Side-chain replacements in a minibinder against a bacterial SRPBCC domain-containing protein

Target: MSTSYNENVKVEKLSASHRTIYTDIIIDATPEEVWSVLTDTASYRDWAVFLVDIQGEIKDKTKITVVFQINPRKTKLTTIEHTISVNEGKEFYWAEKGPGGIRDNHHFKVESTGDGKTRFIQSDEIMKGITWLAGGNLSKIYAEGYQAFNRNLKAEVERRFTS

Starting binder: NPEIRRLFERLSASDLGREEEARIIRRILREFRRQNGGTMSDEEIEDLRFAFAVNFDDEAEELLEEVLAEQ

All structures and binding outcomes here are computed, and none has been measured.

1. The starting binder, the first parent, receives Phe32Leu/Phe50Tyr/Asn55Gln. Phe32, in helix 2, touches the target's Trp132; in helix 3, Phe50 lies against target Pro99, Gly100 and Leu138, and Asn55 hydrogen-bonds to target Asn137. The mutant is predicted to weaken binding. Tyr50 gains a hydrogen bond to target Tyr142 but leaves Leu138, while Gln55 loses its hydrogen bond. Reduced packing around target Leu133 may add to the cost.

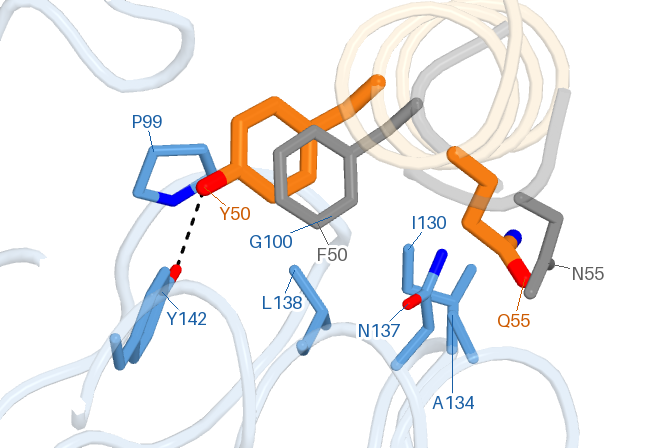
Phe50Tyr and Asn55Gln near target Pro99, Asn137 and Tyr142, with old side chains gray, new ones orange and target residues blue. Each close-up shows one of several predicted models, with close polar atoms joined by dashes; the description keeps to bonds found in a majority of the models.

2. Glu43Arg/Asp58Lys/Glu61Asp alters three salt bridges, from Glu43 in helix 3 to target Lys97 and from Asp58 and Glu61 in helix 4 to target Lys74. It comes out behind in the prediction. All three bridges disappear, probably in large part because two positive side chains now face lysines.

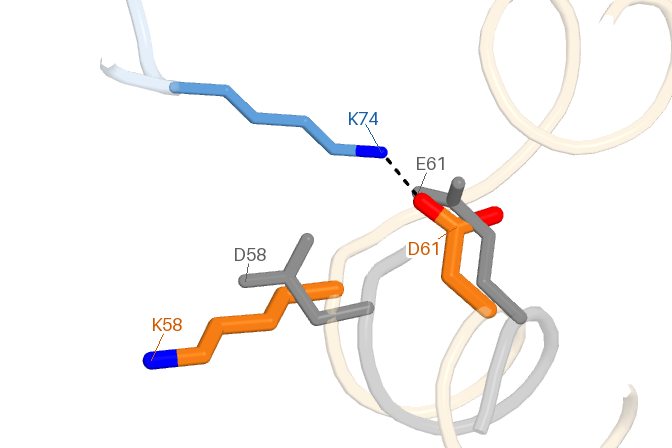
Glu61Asp and Asp58Lys beside target Lys74.

3. Asn1His/Val54Pro/Asp58Thr changes the N-terminal contact with target Trp132, a helix 3 valine touching target Ala134, Asn137 and Leu138, and one bridge to Lys74. Binding is predicted to diminish sharply. No reliable complex emerges, though proline, lacking an amide hydrogen, plausibly disturbs the helix.

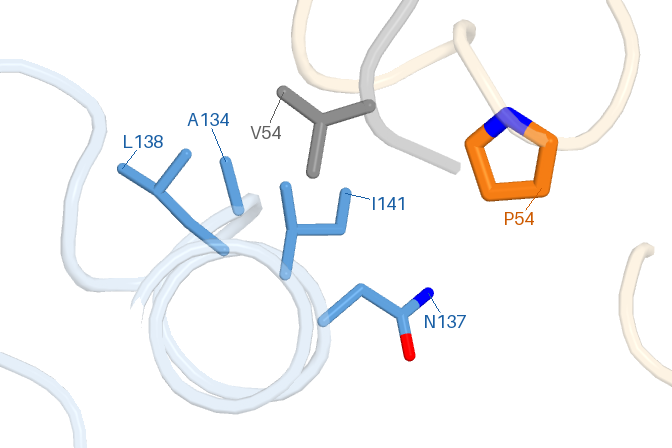
Val54Pro laid onto the parent's pose, near target Ala134, Asn137 and Leu138.

4. In Phe8Tyr/Phe50Ile/Asp58Gln, the original residues meet target Leu133 (from helix 1), the Pro99 region and Lys74, respectively. The combination is computed to be strongly unfavorable. The binder's placement is uncertain, but losing both a broad ring and a charge could be responsible.

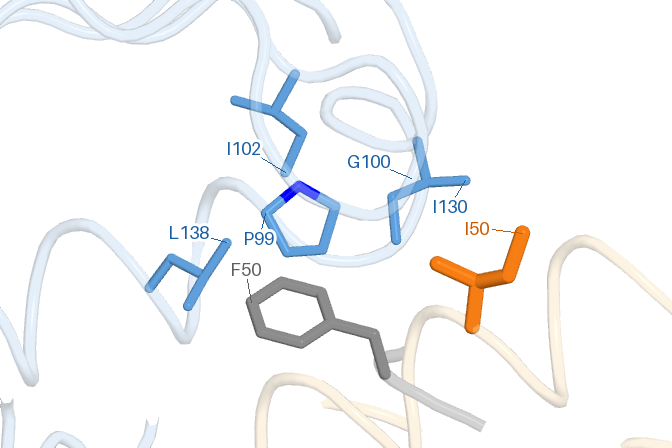
Phe50Ile near target Pro99, Gly100 and Leu138.

5. Arg5Ala/Asp47Glu replaces a helix 1 arginine grazing target Trp132 and Leu133, and a helix 3 aspartate resting on target Gly100 and Ile130. Predicted binding is essentially unchanged, and the parent stays. Both new residues keep these contacts, suggesting that arginine contributes little and that position 47 tolerates a longer acid.

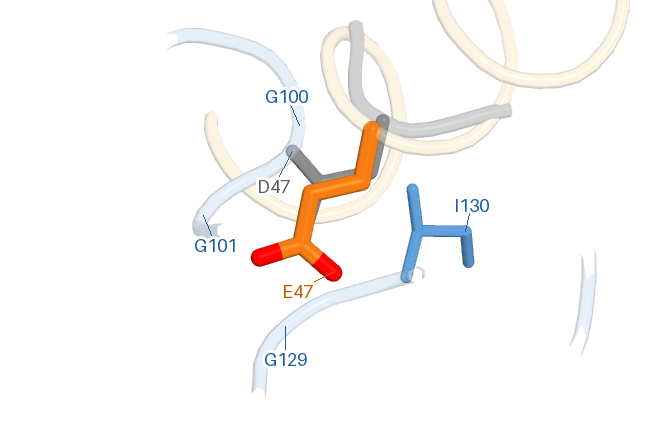
Asp47Glu beside target Gly100 and Ile130.

6. Phe8Met/Asn55Ser/Asp58Ile exchanges the residues meeting target Leu133, Asn137 and Lys74. It is predicted to impair binding severely. With no dependable structure, the cause is unresolved, although isoleucine cannot form the former salt bridge.

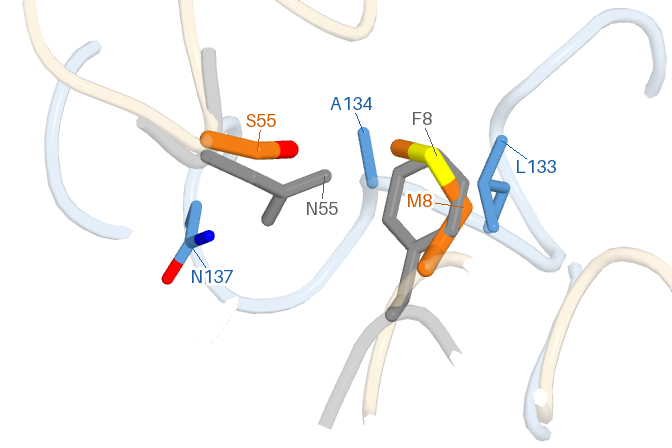
Asn55Ser and Phe8Met near target Leu133, Ala134 and Asn137.

7. Asp47Gln/Phe50Lys/Asn55Tyr changes helix 3 where it touches target Ile130, Pro99, Gly100, Leu138 and Asn137. The mutant comes out far behind in the prediction. Its position on the target is unclear; burying a lysine against a largely nonpolar patch is one likely penalty.

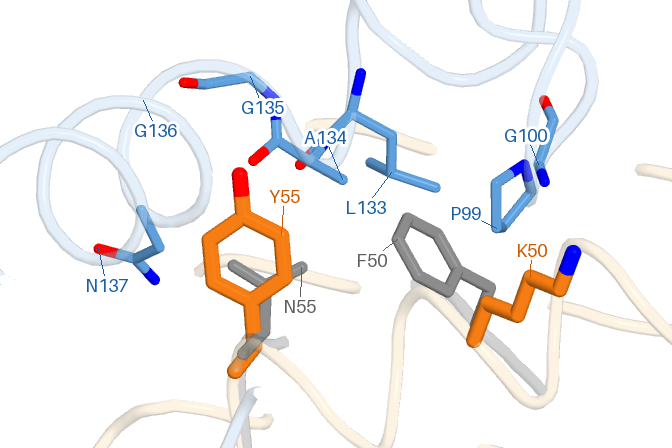
Asn55Tyr and Phe50Lys laid onto the parent's pose, near target Pro99, Gly100 and Asn137.

8. Arg5Val/Gln35Arg replaces the arginine grazing target Trp132 and Leu133, and a helix 2 glutamine with no lasting contact. The pair is predicted to boost binding and becomes the parent. Val5 now rests against Trp132, and Arg35 just reaches it. Better coverage of this large ring may explain the gain, though neither replacement is tested alone.

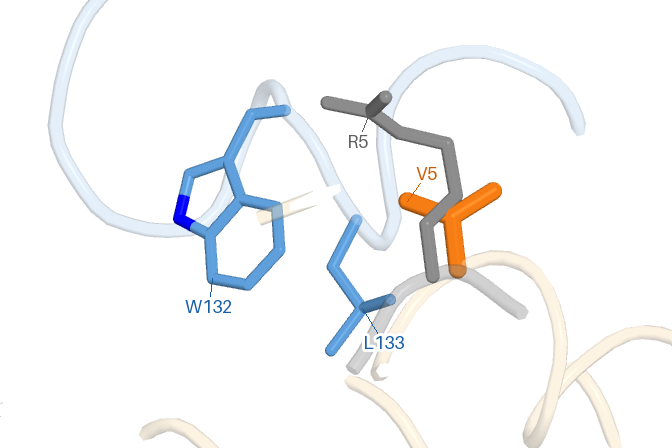
Arg5Val beside target Trp132 and Leu133.

9. Phe32Tyr/Asp58Pro alters a ring now touching both target Trp132 and Leu133, and an acid paired with target Lys74. Binding is predicted to weaken greatly. Tyr32 only brushes its neighbors, and Pro58 touches Lys74 without pairing with its charge; either loss may matter.

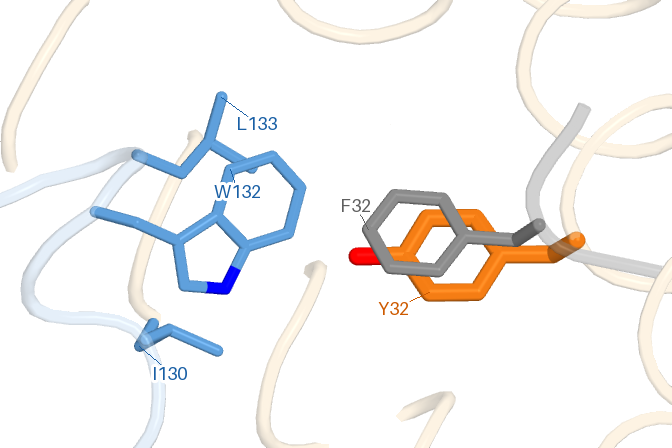
Phe32Tyr near target Ile130, Trp132 and Leu133.

10. Asp47Ser/Ala51Arg/Val54Ala changes helix 3 residues touching target Gly100 and Ile130, Leu133, and the patch from Ala134 to Leu138, respectively. The result is computed to be highly unfavorable. No trustworthy arrangement is found, but arginine may crowd a site suited to alanine, while the smaller residues offer less packing.

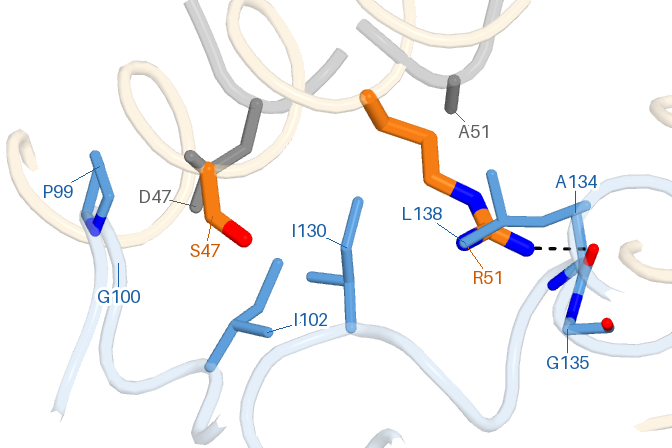
Ala51Arg and Asp47Ser near target Gly100, Ile130 and Leu138.

11. Phe32Tyr/Glu43Asp/Glu61Asp changes the ring against target Trp132 and Leu133 and shortens two acids, one now just grazing target Lys97 and one bridging to Lys74. It is predicted to diminish binding substantially. Asp61 keeps its bridge, Asp43 loses contact and Tyr32 sits loosely. These modest shifts do not fully explain so large a drop.

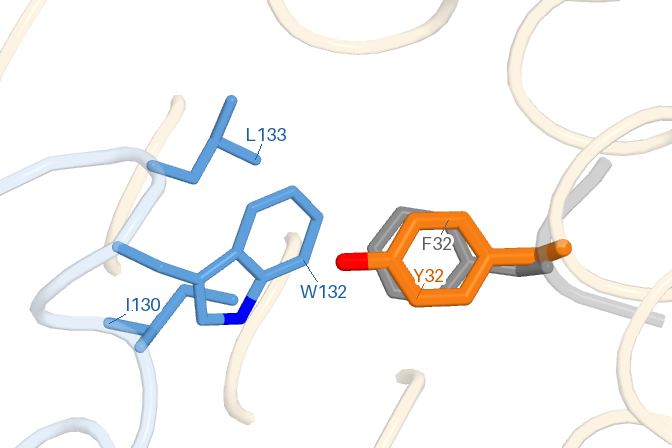
Phe32Tyr beside target Ile130, Trp132 and Leu133.

12. Asn55His/Asp58His/Glu61Asp replaces the hydrogen-bond partner of target Asn137 and both partners of target Lys74. The prediction places this mutant behind the parent. His55 gives up the hydrogen bond but reaches target Leu138 and Ile141, and Asp61 retains its bridge. His58 scarcely meets Lys74, a loss that may outweigh the added packing.

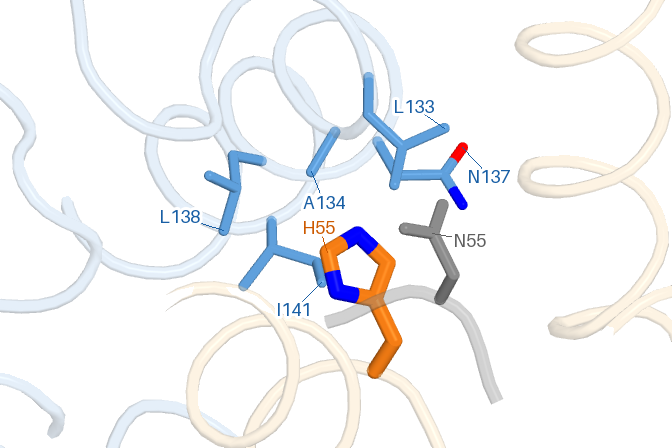
Asn55His near target Asn137, Leu138 and Ile141.

13. Ile4Leu/Arg35His/Glu44Gln changes a helix 1 residue against target Trp132 and Leu133, the arginine brushing Trp132, and a helix 3 acid without a steady partner. The set is predicted to impair binding. Leu4 and His35 both touch Trp132, but the binder's Val5, Ala51 and Val54 each lose a contact. Gains elsewhere, including a hydrogen bond to target Gly101, apparently do not compensate.

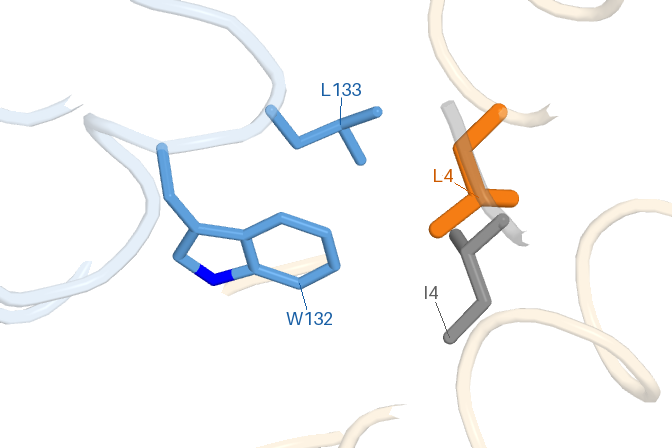
Ile4Leu beside target Trp132 and Leu133.

14. Glu21Lys/Phe32Tyr/Asp47Asn replaces a helix 2 acid with no steady contact, the ring against target Trp132 and Leu133, and the acid on target Gly100 and Ile130. It is predicted to strengthen binding greatly and becomes the parent. Asn47 hydrogen-bonds to the backbone of target Gly100 and Gly101, Tyr32 settles against Ile130 and Trp132, and Lys21 remains without a partner. The binder's Phe8 and Arg35 gain contacts as Ile4 and Val5 lose theirs. An amide that both donates and accepts hydrogen bonds plausibly suits the exposed glycine backbone, but its contribution is not isolated. Tyr32, also present in mutants 9 and 11, is evidently no guarantee of a gain.

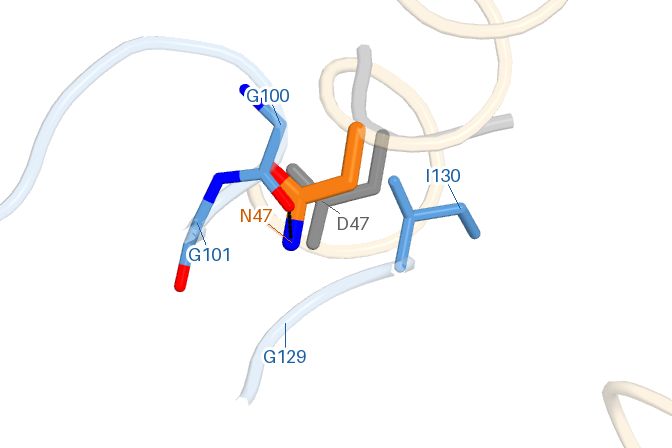
Asp47Asn beside target Gly100, Gly101 and Ile130.

15. Phe8Tyr/Phe56Leu changes a ring now spanning target Leu133, Ala134 and Asn137, and a loop residue with backbone hydrogen bonds to target Asn71 and Lys74. The pair is computed to be unfavorable. Tyr8 leaves Asn137, the binder's Asn55 loses its hydrogen bond there, and Leu56 bonds only to Lys74. The added hydroxyl or the smaller loop residue may shift the fit.

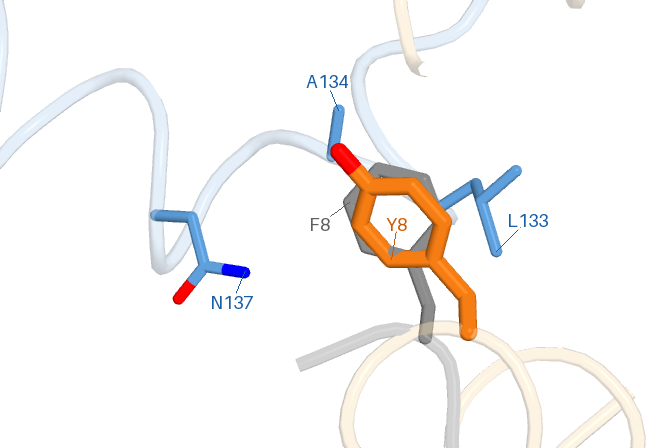
Phe8Tyr near target Leu133, Ala134 and Asn137.

16. Asn1Ser/Ile4Ala/Asn55Val replaces a now unengaged terminus, an isoleucine grazing target Leu133, and the asparagine hydrogen-bonded to target Asn137. This mutant is predicted to improve binding and becomes the parent. Ala4 sits against target Trp132, Val55 touches Asn137, Leu138 and Ile141, and the binder's Val54 gains a backbone hydrogen bond to target Asn71. Compact nonpolar packing may repay the lost bond at position 55. His55 reached the same residues in mutant 12, so those contacts alone do not ensure a gain.

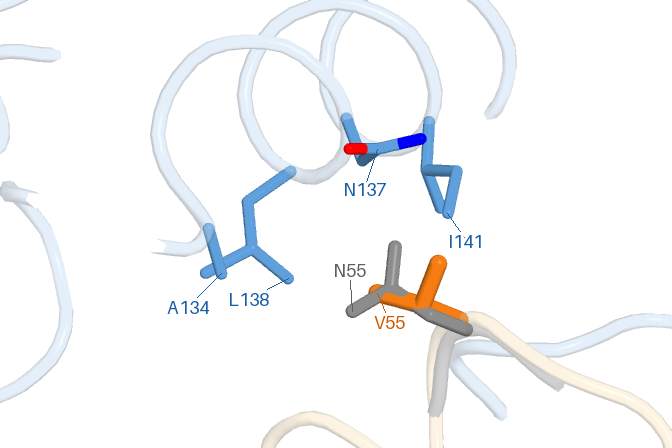
Asn55Val beside target Asn137, Leu138 and Ile141.

17. Phe8Ile/Ser12Tyr/Val54Met changes the ring spanning target Leu133 to Asn137, a helix 1 serine hydrogen-bonded to Asn137, and the valine now against target Ile70. Binding is predicted to weaken. Met54 adds target Leu138, but Ile8 keeps only Leu133, Tyr12 loses the hydrogen bond, and the binder's Phe50 leaves Ile70. A looser hold on Asn137 is a plausible cause.

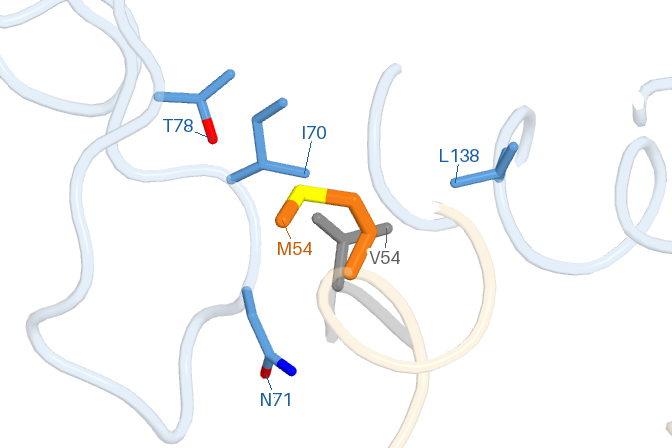
Val54Met near target Ile70, Asn71 and Leu138.

18. Val5Leu/Leu48Phe/Val54Ile enlarges three residues: Val5 grazes target Trp132 and Leu133, Leu48 in helix 3 grazes target Ile130 and Leu133, and Val54 touches target Ile70. The mutant comes out behind in the prediction. Each new side chain packs more extensively, yet the binder's Tyr32, Arg35 and Val55 each lose a contact, suggesting that extra bulk displaces neighbors.

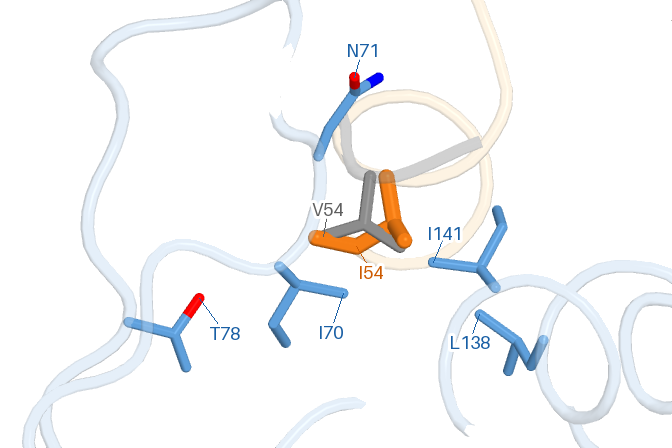
Val54Ile near target Ile70, Leu138 and Ile141.

The best design is mutant 16, which also carries the replacements of mutants 8 and 14 and is predicted to bind far better than the starting binder.

Final binder: SPEAVRLFERLSASDLGREEKARIIRRILREYRRRNGGTMSDEEIENLRFAFAVVFDDEAEELLEEVLAEQ

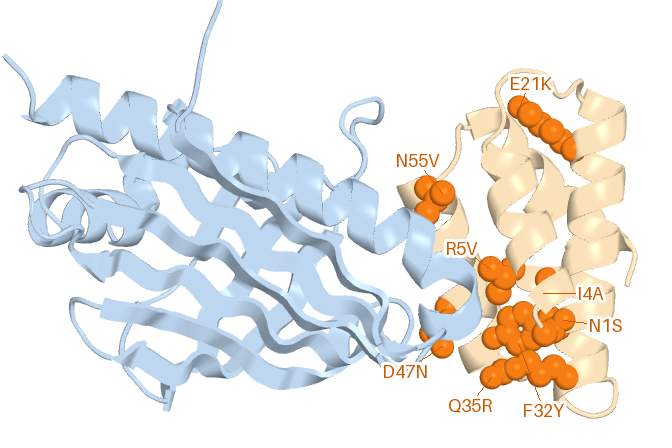
The final complex, with the target pale blue, the binder pale orange and side chains that differ from the start as orange spheres.

The predictions favor a close nonpolar fit supported by specific polar contacts, although every inference rests on grouped replacements. On the binder, Ala4, Tyr32 and Arg35 surround the target's Trp132. Phenylalanine is favored at position 8, across target Leu133, Ala134 and Asn137, and at position 50, against target Ile70, Pro99 and Gly100. Compact side chains suit the rest of helix 3: Ala51 by target Ile130, Val54 by Ile70, and Val55 by Leu138 and Ile141.

The favored polar groups are a neutral amide at binder position 47 for the target's glycine backbone, a small hydroxyl at 12 for target Asn137, and acids at 43 for target Lys97 and at 58 and 61 for target Lys74. Binder positions 53, 54 and 56 add backbone hydrogen bonds to target Asn71 and Lys74. The predictions argue against removing Asp58, facing the target's lysines with positive charge, introducing proline at 54 or 58, replacing Phe8 or Phe50, and adding bulk merely to gain contacts.